Researcher: The target is shikimate kinase from an unclassified Helicobacter, and the binder is a nanobody.

Target sequence (possibly one domain of the protein), numbered from its first residue: MKNIVLIGFMGSGKTTIGAHLAKYTGSYLIDTDMLIATQNSQSIKSIFENYGEEYFRKLEAHFIEWAQKSIQNAIIATGGGMPIYNQVKNMGKVFYLKIDFEAIQKRLTQAELASRPLFSNVQKTYELYKCRQDLYAQSADIVIEANQPIDKIVLEILKHTL

Starting nanobody, numbered straight along the chain rather than by an antibody scheme: EVQLVESGGGLVQPGGSLRLSCAASGFPISLYEMAWFRQAPGKEREGVSGISAGGSSTYYADSVKGRFTISSDNAKNTVYLQMNSLRPEDTAVYYCARDNFFVDSDGGISSLYYWGKGTLVTVSS

This is the structural model for those sequences.
Amino acid sequence: MKNIVLIGFMGSGKTTIGAHLAKYTGSYLIDTDMLIATQNSQSIKSIFENYGEEYFRKLEAHFIEWAQKSIQNAIIATGGGMPIYNQVKNMGKVFYLKIDFEAIQKRLTQAELASRPLFSNVQKTYELYKCRQDLYAQSADIVIEANQPIDKIVLEILKHTL
Amino acid sequence: EVQLVESGGGLVQPGGSLRLSCAASGFPISLYEMAWFRQAPGKEREGVSGISAGGSSTYYADSVKGRFTISSDNAKNTVYLQMNSLRPEDTAVYYCARDNFFVDSDGGISSLYYWGKGTLVTVSS
Repeated sequence: MKNIVLIGFMGSGKTTIGAHLAKYTGSYLIDTDMLIATQNSQSIKSIFENYGEEYFRKLEAHFIEWAQKSIQNAIIATGGGMPIYNQVKNMGKVFYLKIDFEAIQKRLTQAELASRPLFSNVQKTYELYKCRQDLYAQSADIVIEANQPIDKIVLEILKHTL
Repeated sequence: EVQLVESGGGLVQPGGSLRLSCAASGFPISLYEMAWFRQAPGKEREGVSGISAGGSSTYYADSVKGRFTISSDNAKNTVYLQMNSLRPEDTAVYYCARDNFFVDSDGGISSLYYWGKGTLVTVSS
């Protein structure tokens, strides 16, 4: 069985939907950001701050190369940048969890809202969301509307995996 | 290797114009917010202008609105700052920057700029 690969912007439910999928299929969820952070004994934010974004993108590329060779029958929830900088189809069947920005905006924390760069964090997030929508669609085998109850999303994904 | 190389700085009289260029390599500028910052002697580095990832939105500090225009050329992987009606207070080192904006799966947000080397703009008679 091919791996089920979930892509999409933050707040699209990749990890939550992935956990439900793993339970229904008797499989295991791999959250790529969590795995990379654990293996490096620091948060993704700390990796960016200490080593830079290009270093983190190399860690993602290494995961994809390893997963292509070594992993089957898994649910893989990807970080939001992984499909932008890498070819995620190498890991399995790719599902894009498409969600409206309004749902993402509701998930932003008050601490994140308090930042005051040249642009607000909400506006930066919206511009990134717009920029990435087509890229996610191009990287996916199937687009899933994620503005639905979790059970409905899970059944729709399983329908495509037989 | 990621590089940002600014050019187009120099000495100009008040009321004059300059066009700064920022040639980027190692990444496509269309995937990132790109910005211009400046630092005058004895002052903190300040934001001047920005262009969003994908290029759909532009932003300007109040002090430069109507005088400066940011633009990008994705085919040349280059960001520009057209500076018109220059004033002595525009004298500064101008830096091109890429925003390494990241949102992790936990909703954490990081914004760290990758800086160019800067180009000096001097506005004086």

Every structure and every binding outcome we discuss is computed, not measured, and may turn out to be mistaken.

I need a binder at least as good as the reference, which for now is the starting design. Does the mutant with leucine 112 to isoleucine, in CDR3, clear that bar?

Modeller: Yes, it is predicted to match the reference, though not to beat it, so the reference stays as it is. The binder's Leu112 packs against Phe48 and Glu49 of the target. Ile112 keeps the contact with Glu49 but loses the one with Phe48. The two side chains are equally greasy and the same size, which may be why the loss costs so little.

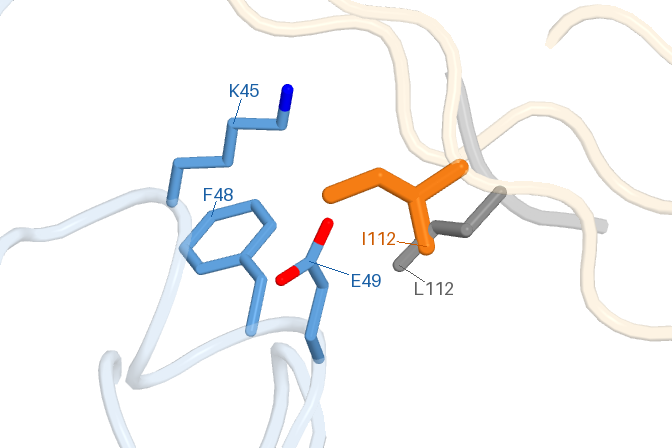
Leucine 112 to isoleucine, with the old side chain in gray, the new one in orange and the target's Lys45, Phe48 and Glu49 in blue. These views use one predicted model apiece and draw its polar contacts as dashes; the text goes by what most predictions agree on, which may be fewer bonds.

Researcher: Is tyrosine 59 to leucine, in CDR2, something I'd regret ordering, binding-wise?

Modeller: Probably; binding is predicted to get far worse, and the reference keeps its tyrosine. Tyr59 lies against the target's Phe119, ring to ring. With leucine there, the model no longer settles on a reliable placement, so I can't read new contacts from it. Leucine is greasy too, so the likely loss is the aromatic ring and its larger surface.

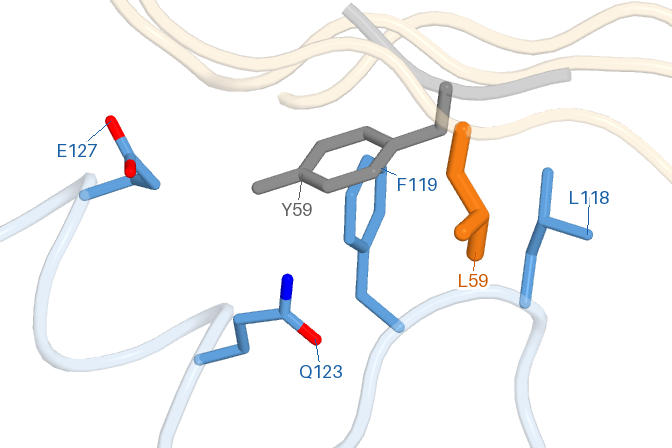
Tyrosine 59 to leucine, shown with the target's Leu118, Phe119, Gln123 and Glu127.

Researcher: Tell me whether glycine 107 to lysine, in the middle of CDR3, affects how the nanobody binds the target.

Modeller: It seems to: binding is predicted to weaken severely, so this swap is dropped. Gly107 makes only slight contact with the target's Glu112. A lysine might be expected to attract that acid, yet the model finds no dependable position for the mutant. My inference is that the long side chain has no room where glycine has none at all.

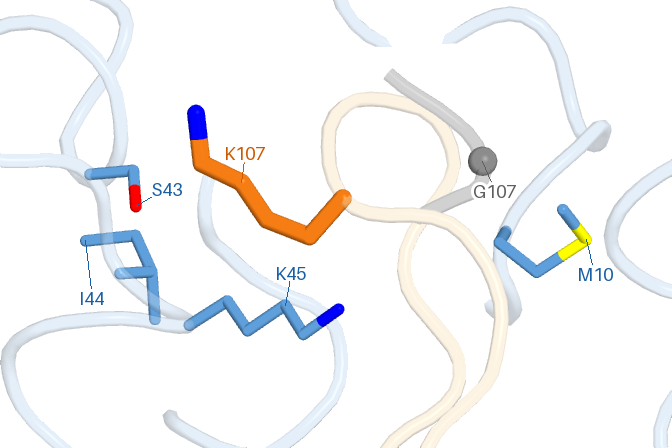
Glycine 107 to lysine, laid onto the earlier design's pose, with the target's Met10, Ser43, Ile44 and Lys45.

Researcher: I still need something that at least equals the reference. Does isoleucine 109 to aspartate, also in CDR3, manage it?

Modeller: No, it is predicted to fall short, and the reference is unchanged. Ile109 packs on the target's Leu108, Glu112 and Asn121. The model can't place the aspartate mutant with confidence, so its contacts are unknown. A plausible reason is charge: aspartate puts a negative group close to Glu112, which is negative as well.

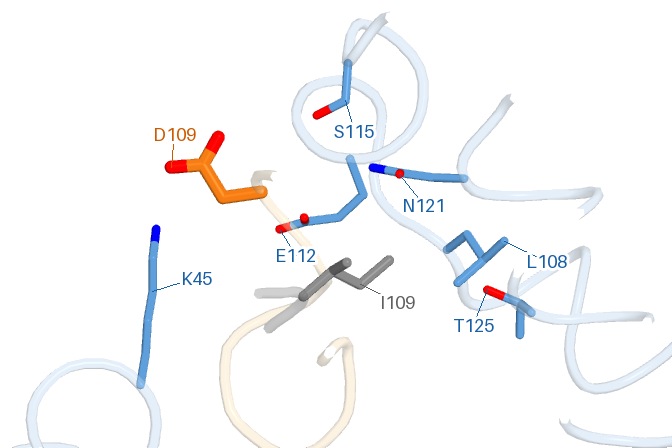
Isoleucine 109 to aspartate, laid onto the earlier design's pose, with the target's Lys45, Leu108, Glu112, Ser115, Asn121 and Thr125.

Researcher: Would I regret ordering serine 110 to valine, the next residue along?

Modeller: Probably; the prediction is much worse binding, and the serine stays. Ser110 has only a glancing contact with the target's Lys45, so there is little direct interaction to lose. Even so, the valine mutant gives no trustworthy pose. Perhaps a greasy side chain is poorly suited to a spot beside a charged lysine, but the contacts alone don't settle it.

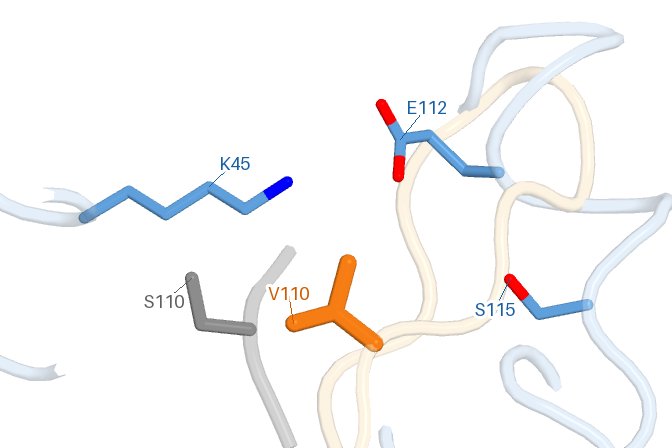
Serine 110 to valine, laid onto the earlier design's pose, with the target's Lys45, Glu112 and Ser115.

Researcher: Does aspartate 99 to glutamate, which keeps the charge in CDR3, affect how the nanobody binds?

Modeller: It seems to: binding is predicted to weaken, so the swap isn't kept. Asp99 forms a salt bridge with the target's Lys124. Glutamate carries the same charge on a longer side chain, yet the model loses its firm hold on the complex. Since the charge is the same, the extra length is the likely problem.

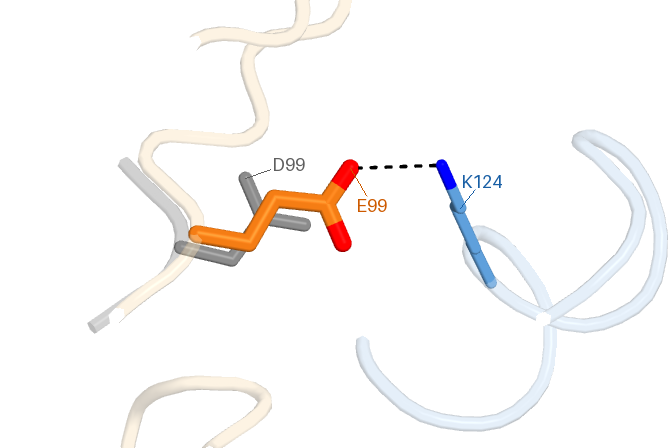
Aspartate 99 to glutamate, shown with the target's Lys124.

Researcher: Serine 105 to glutamate, again in CDR3: is that mutant at least as good as the reference?

Modeller: Yes, and it is predicted to surpass it, so Glu105 is carried forward into a new reference. Ser105 has no lasting contact with the target. Glu105 forms a salt bridge with the target's Lys14, hydrogen-bonds to the backbone of Gly11 and packs on Met10, while its own backbone hydrogen-bonds to the target's Arg107. The simplest reading is that a negative side chain suits a positively charged part of the target.

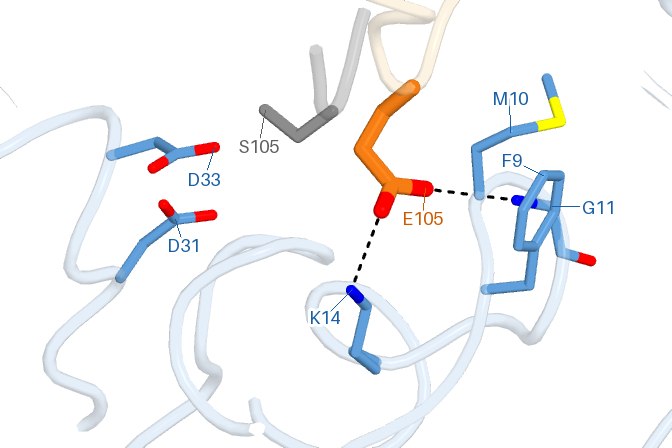
Serine 105 to glutamate, shown with the target's Phe9, Met10, Gly11, Lys14, Asp31 and Asp33.

Researcher: With Glu105 in place, is alanine 35 to tyrosine, in CDR1, one to regret?

Modeller: Probably; binding is predicted to get far worse, and Ala35 stays. The alanine only grazes the target's Leu118. Tyrosine is much bigger, and the model can't find a convincing arrangement for it. Bulk is the likely culprit: a small residue fits here, and a large ring may not.

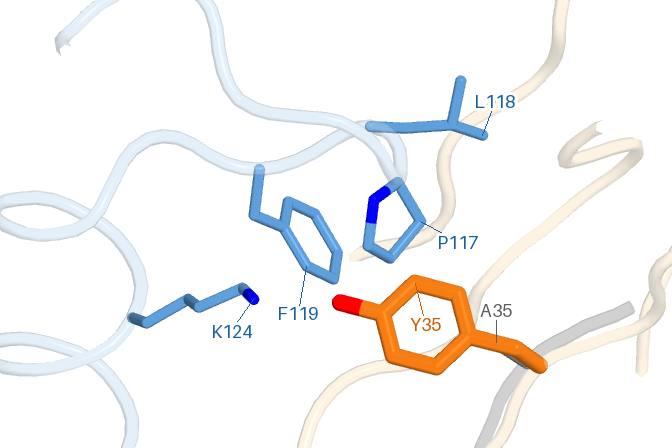
Alanine 35 to tyrosine, shown with the target's Pro117, Leu118, Phe119 and Lys124.

Researcher: Tell me whether serine 56 to tryptophan, in CDR2, changes binding.

Modeller: It appears to, with a large predicted loss, so the reference keeps its serine. Ser56 hydrogen-bonds to the target's Glu127. Tryptophan is far larger and mostly greasy, and the modelled complex becomes too uncertain to interpret. I'd infer that a small polar residue suits this acidic neighbor better than a broad ring system does.

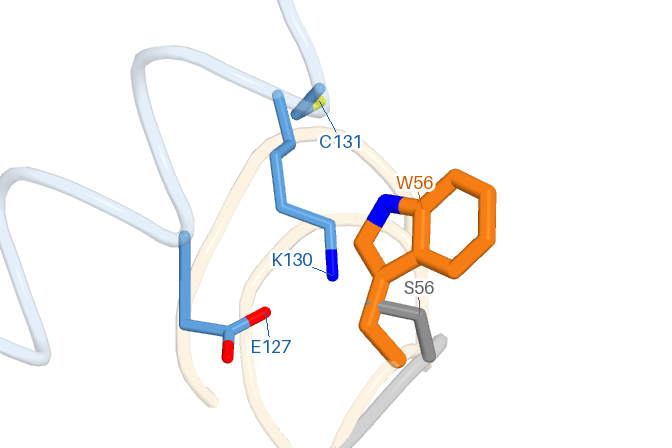
Serine 56 to tryptophan, shown with the target's Glu127, Lys130 and Cys131.

Researcher: Leucine 31 to valine, in CDR1, looks like a mild trim. Does it hold the reference's level?

Modeller: No, it is predicted to fall far short, and Leu31 remains. The leucine packs on the target's Ile84 and Tyr85. Valine is just as greasy but shorter, and no pose emerges that I'd rely on. The lost reach probably matters, although the size of the predicted drop is more than the contacts explain.

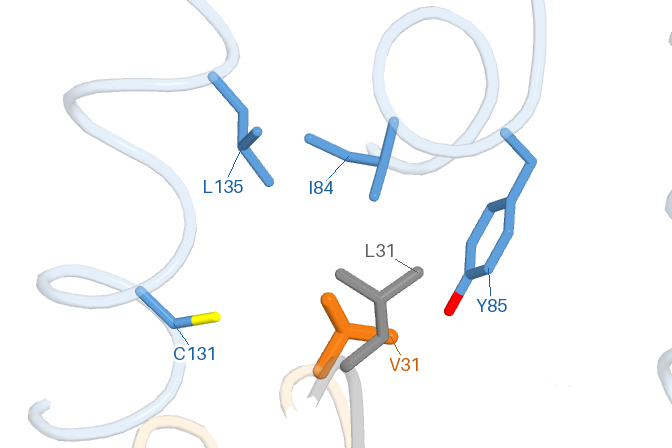
Leucine 31 to valine, shown with the target's Ile84, Tyr85, Cys131 and Leu135.

Researcher: And serine 57 to arginine, in CDR2: a swap I'd regret?

Modeller: Probably; the model expects much worse binding, so it isn't adopted. Ser57 hydrogen-bonds to the target's Glu127. Arginine's positive charge should in principle attract that glutamate, but the mutant has no well-defined pose. The likely reason is size, with a long side chain crowding a place that serine fills neatly.

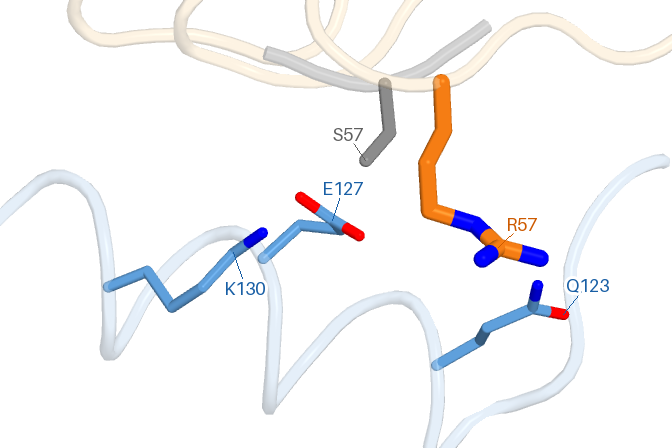
Serine 57 to arginine, shown with the target's Gln123, Glu127 and Lys130.

Researcher: Does arginine 98 to tyrosine, at the start of CDR3, affect binding?

Modeller: It seems to: binding is predicted to weaken greatly, and Arg98 stays in the reference. The arginine forms a salt bridge with the target's Glu54. Tyrosine has no charge to offer in return, and the model can't dock the mutant convincingly. Losing the positive partner for that acid is the natural explanation.

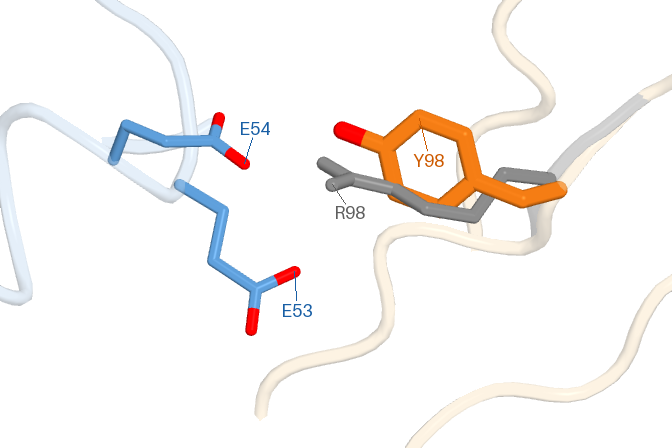
Arginine 98 to tyrosine, laid onto the earlier design's pose, with the target's Glu53 and Glu54.

Researcher: Does serine 111 to tyrosine, late in CDR3, at least equal the reference?

Modeller: No, it is predicted to fall short, so Ser111 is retained. On contacts alone you might expect otherwise. Ser111 just brushes the target's Lys124, whereas Tyr111 packs on that lysine and hydrogen-bonds to Asn121. The contacts don't explain the weaker prediction. The larger side chain may carry a cost they don't show.

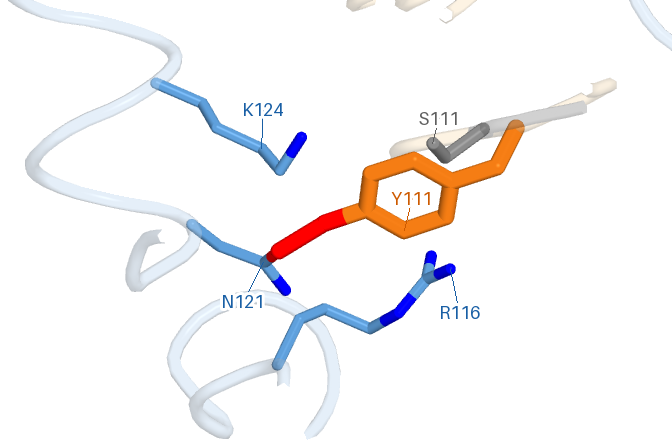
Serine 111 to tyrosine, shown with the target's Arg116, Asn121 and Lys124.

Researcher: Back to position 109, where aspartate has already been tried. Would I regret isoleucine 109 to asparagine?

Modeller: Not by this prediction: binding improves, and Asn109 joins Glu105 in the new reference. In the previous reference, Ile109 packs only on the target's Asn121. Asn109 packs on Asn121 and Ala111, and its side chain hydrogen-bonds to Asn121 and to the backbone of Thr109. The two backbones also pair at the target's Glu112. Nearby, the binder's Gly107 gains backbone hydrogen bonding to Thr109, and Phe102 now packs on Lys45. Asparagine is polar like aspartate but uncharged, which probably suits a site next to Glu112.

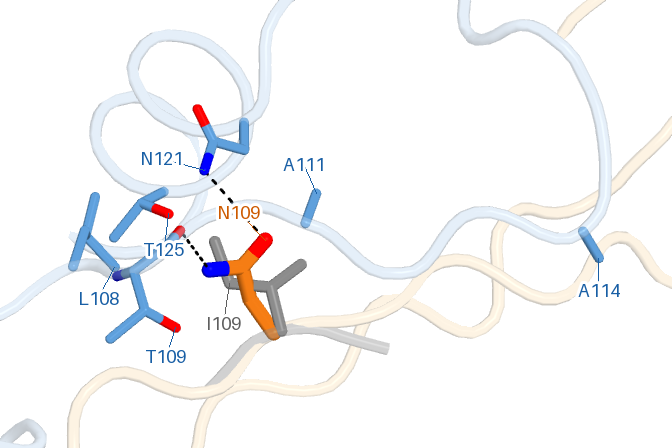
Isoleucine 109 to asparagine, shown with the target's Leu108, Thr109, Ala111, Ala114, Asn121 and Thr125.

Researcher: Tell me whether glutamate 33 to isoleucine, in CDR1, affects how this newer reference binds.

Modeller: It seems to: binding is predicted to weaken sharply, so Glu33 stays. The glutamate packs on the target's Phe119 and forms a salt bridge with Lys124. Ile33 still packs on both residues but can't form the salt bridge. In CDR2, Ser52 and Ser56 also lose their hydrogen bonds to the target's Glu127, and Ser56 loses the one to Lys130. The missing negative charge is the likeliest root of the trouble.

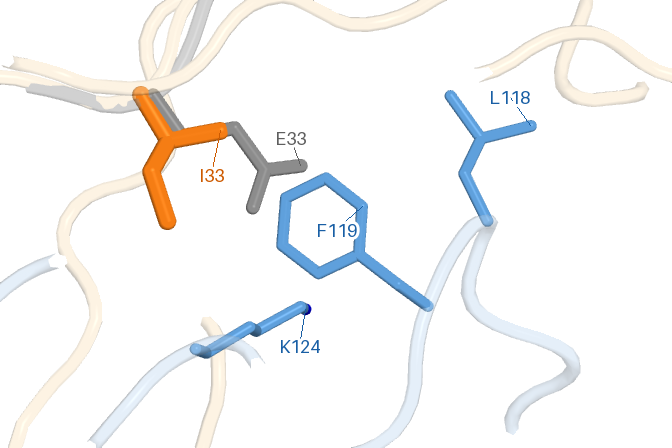
Glutamate 33 to isoleucine, shown with the target's Leu118, Phe119 and Lys124.

Researcher: Phenylalanine 102 to tyrosine, in CDR3, adds one hydroxyl group. Does that mutant keep up with the reference?

Modeller: Yes, and it is predicted to surpass it, so Tyr102 is carried forward too. Its own contacts don't show why: both rings pack on the target's Ile44, Lys45 and Phe48. The one listed gain is elsewhere, where the binder's framework Glu44 forms a salt bridge with the target's Arg116. The added polarity may suit a ring lying beside Lys45, but that is a tentative reading.

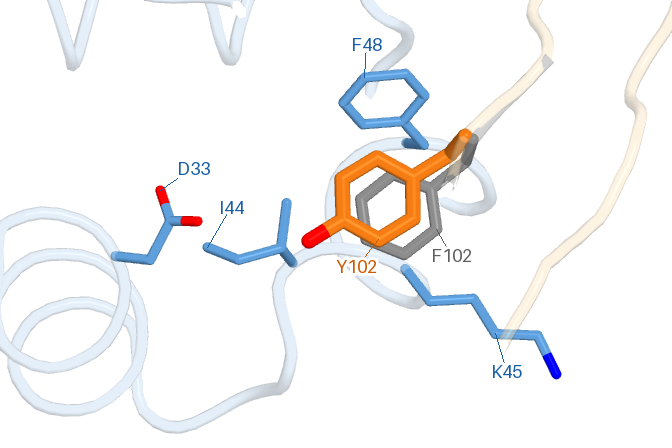
Phenylalanine 102 to tyrosine, shown with the target's Asp33, Ile44, Lys45 and Phe48.

Researcher: So which design stands as the overall best?

Modeller: The reference as it now is, with three swaps from the start: serine 105 to glutamate, isoleucine 109 to asparagine and phenylalanine 102 to tyrosine. It is predicted to bind far better than the starting design, and its modelled interface is confident.

Final nanobody sequence: EVQLVESGGGLVQPGGSLRLSCAASGFPISLYEMAWFRQAPGKEREGVSGISAGGSSTYYADSVKGRFTISSDNAKNTVYLQMNSLRPEDTAVYYCARDNFYVDEDGGNSSLYYWGKGTLVTVSS

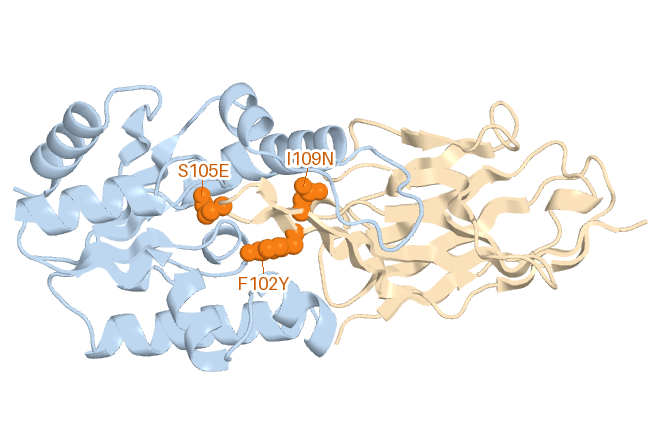
The whole final complex, with the target in pale blue, the nanobody in pale orange and the side chains that differ from the start as orange spheres.

Researcher: What does this target want from a binder, then?

Modeller: The predictions favor matching charge, with side chains of the right length. Keep a positive residue at 98 for the target's Glu54, and negative ones at 33 and 99 for Lys124. At 99, aspartate is favored over the longer glutamate. At 105, glutamate is favored for reaching Lys14 and Gly11.

They also favor greasy or aromatic surface in a few places: leucine at 31 against Ile84 and Tyr85, tyrosine at 59 against Phe119, and an aromatic ring at 102 over Ile44 and Phe48, with tyrosine ahead of phenylalanine. Position 112 is more forgiving, since leucine and isoleucine come out level.

At 109, an uncharged polar asparagine is favored over both isoleucine and aspartate. It was tried only with Glu105 already present, and Tyr102 only with both, so how either behaves alone is open.

Small residues are favored at 35, 56, 57, 107, 110 and 111. Avoid bulk there, even when it promises a new contact, as tyrosine at 111 does. At 110 only valine was tried, so the objection may be to grease as much as to size.

Tyr32, Ser52 and Phe101 also touch the target in the final model, but no swap tests them, so their importance is a guess from contacts alone.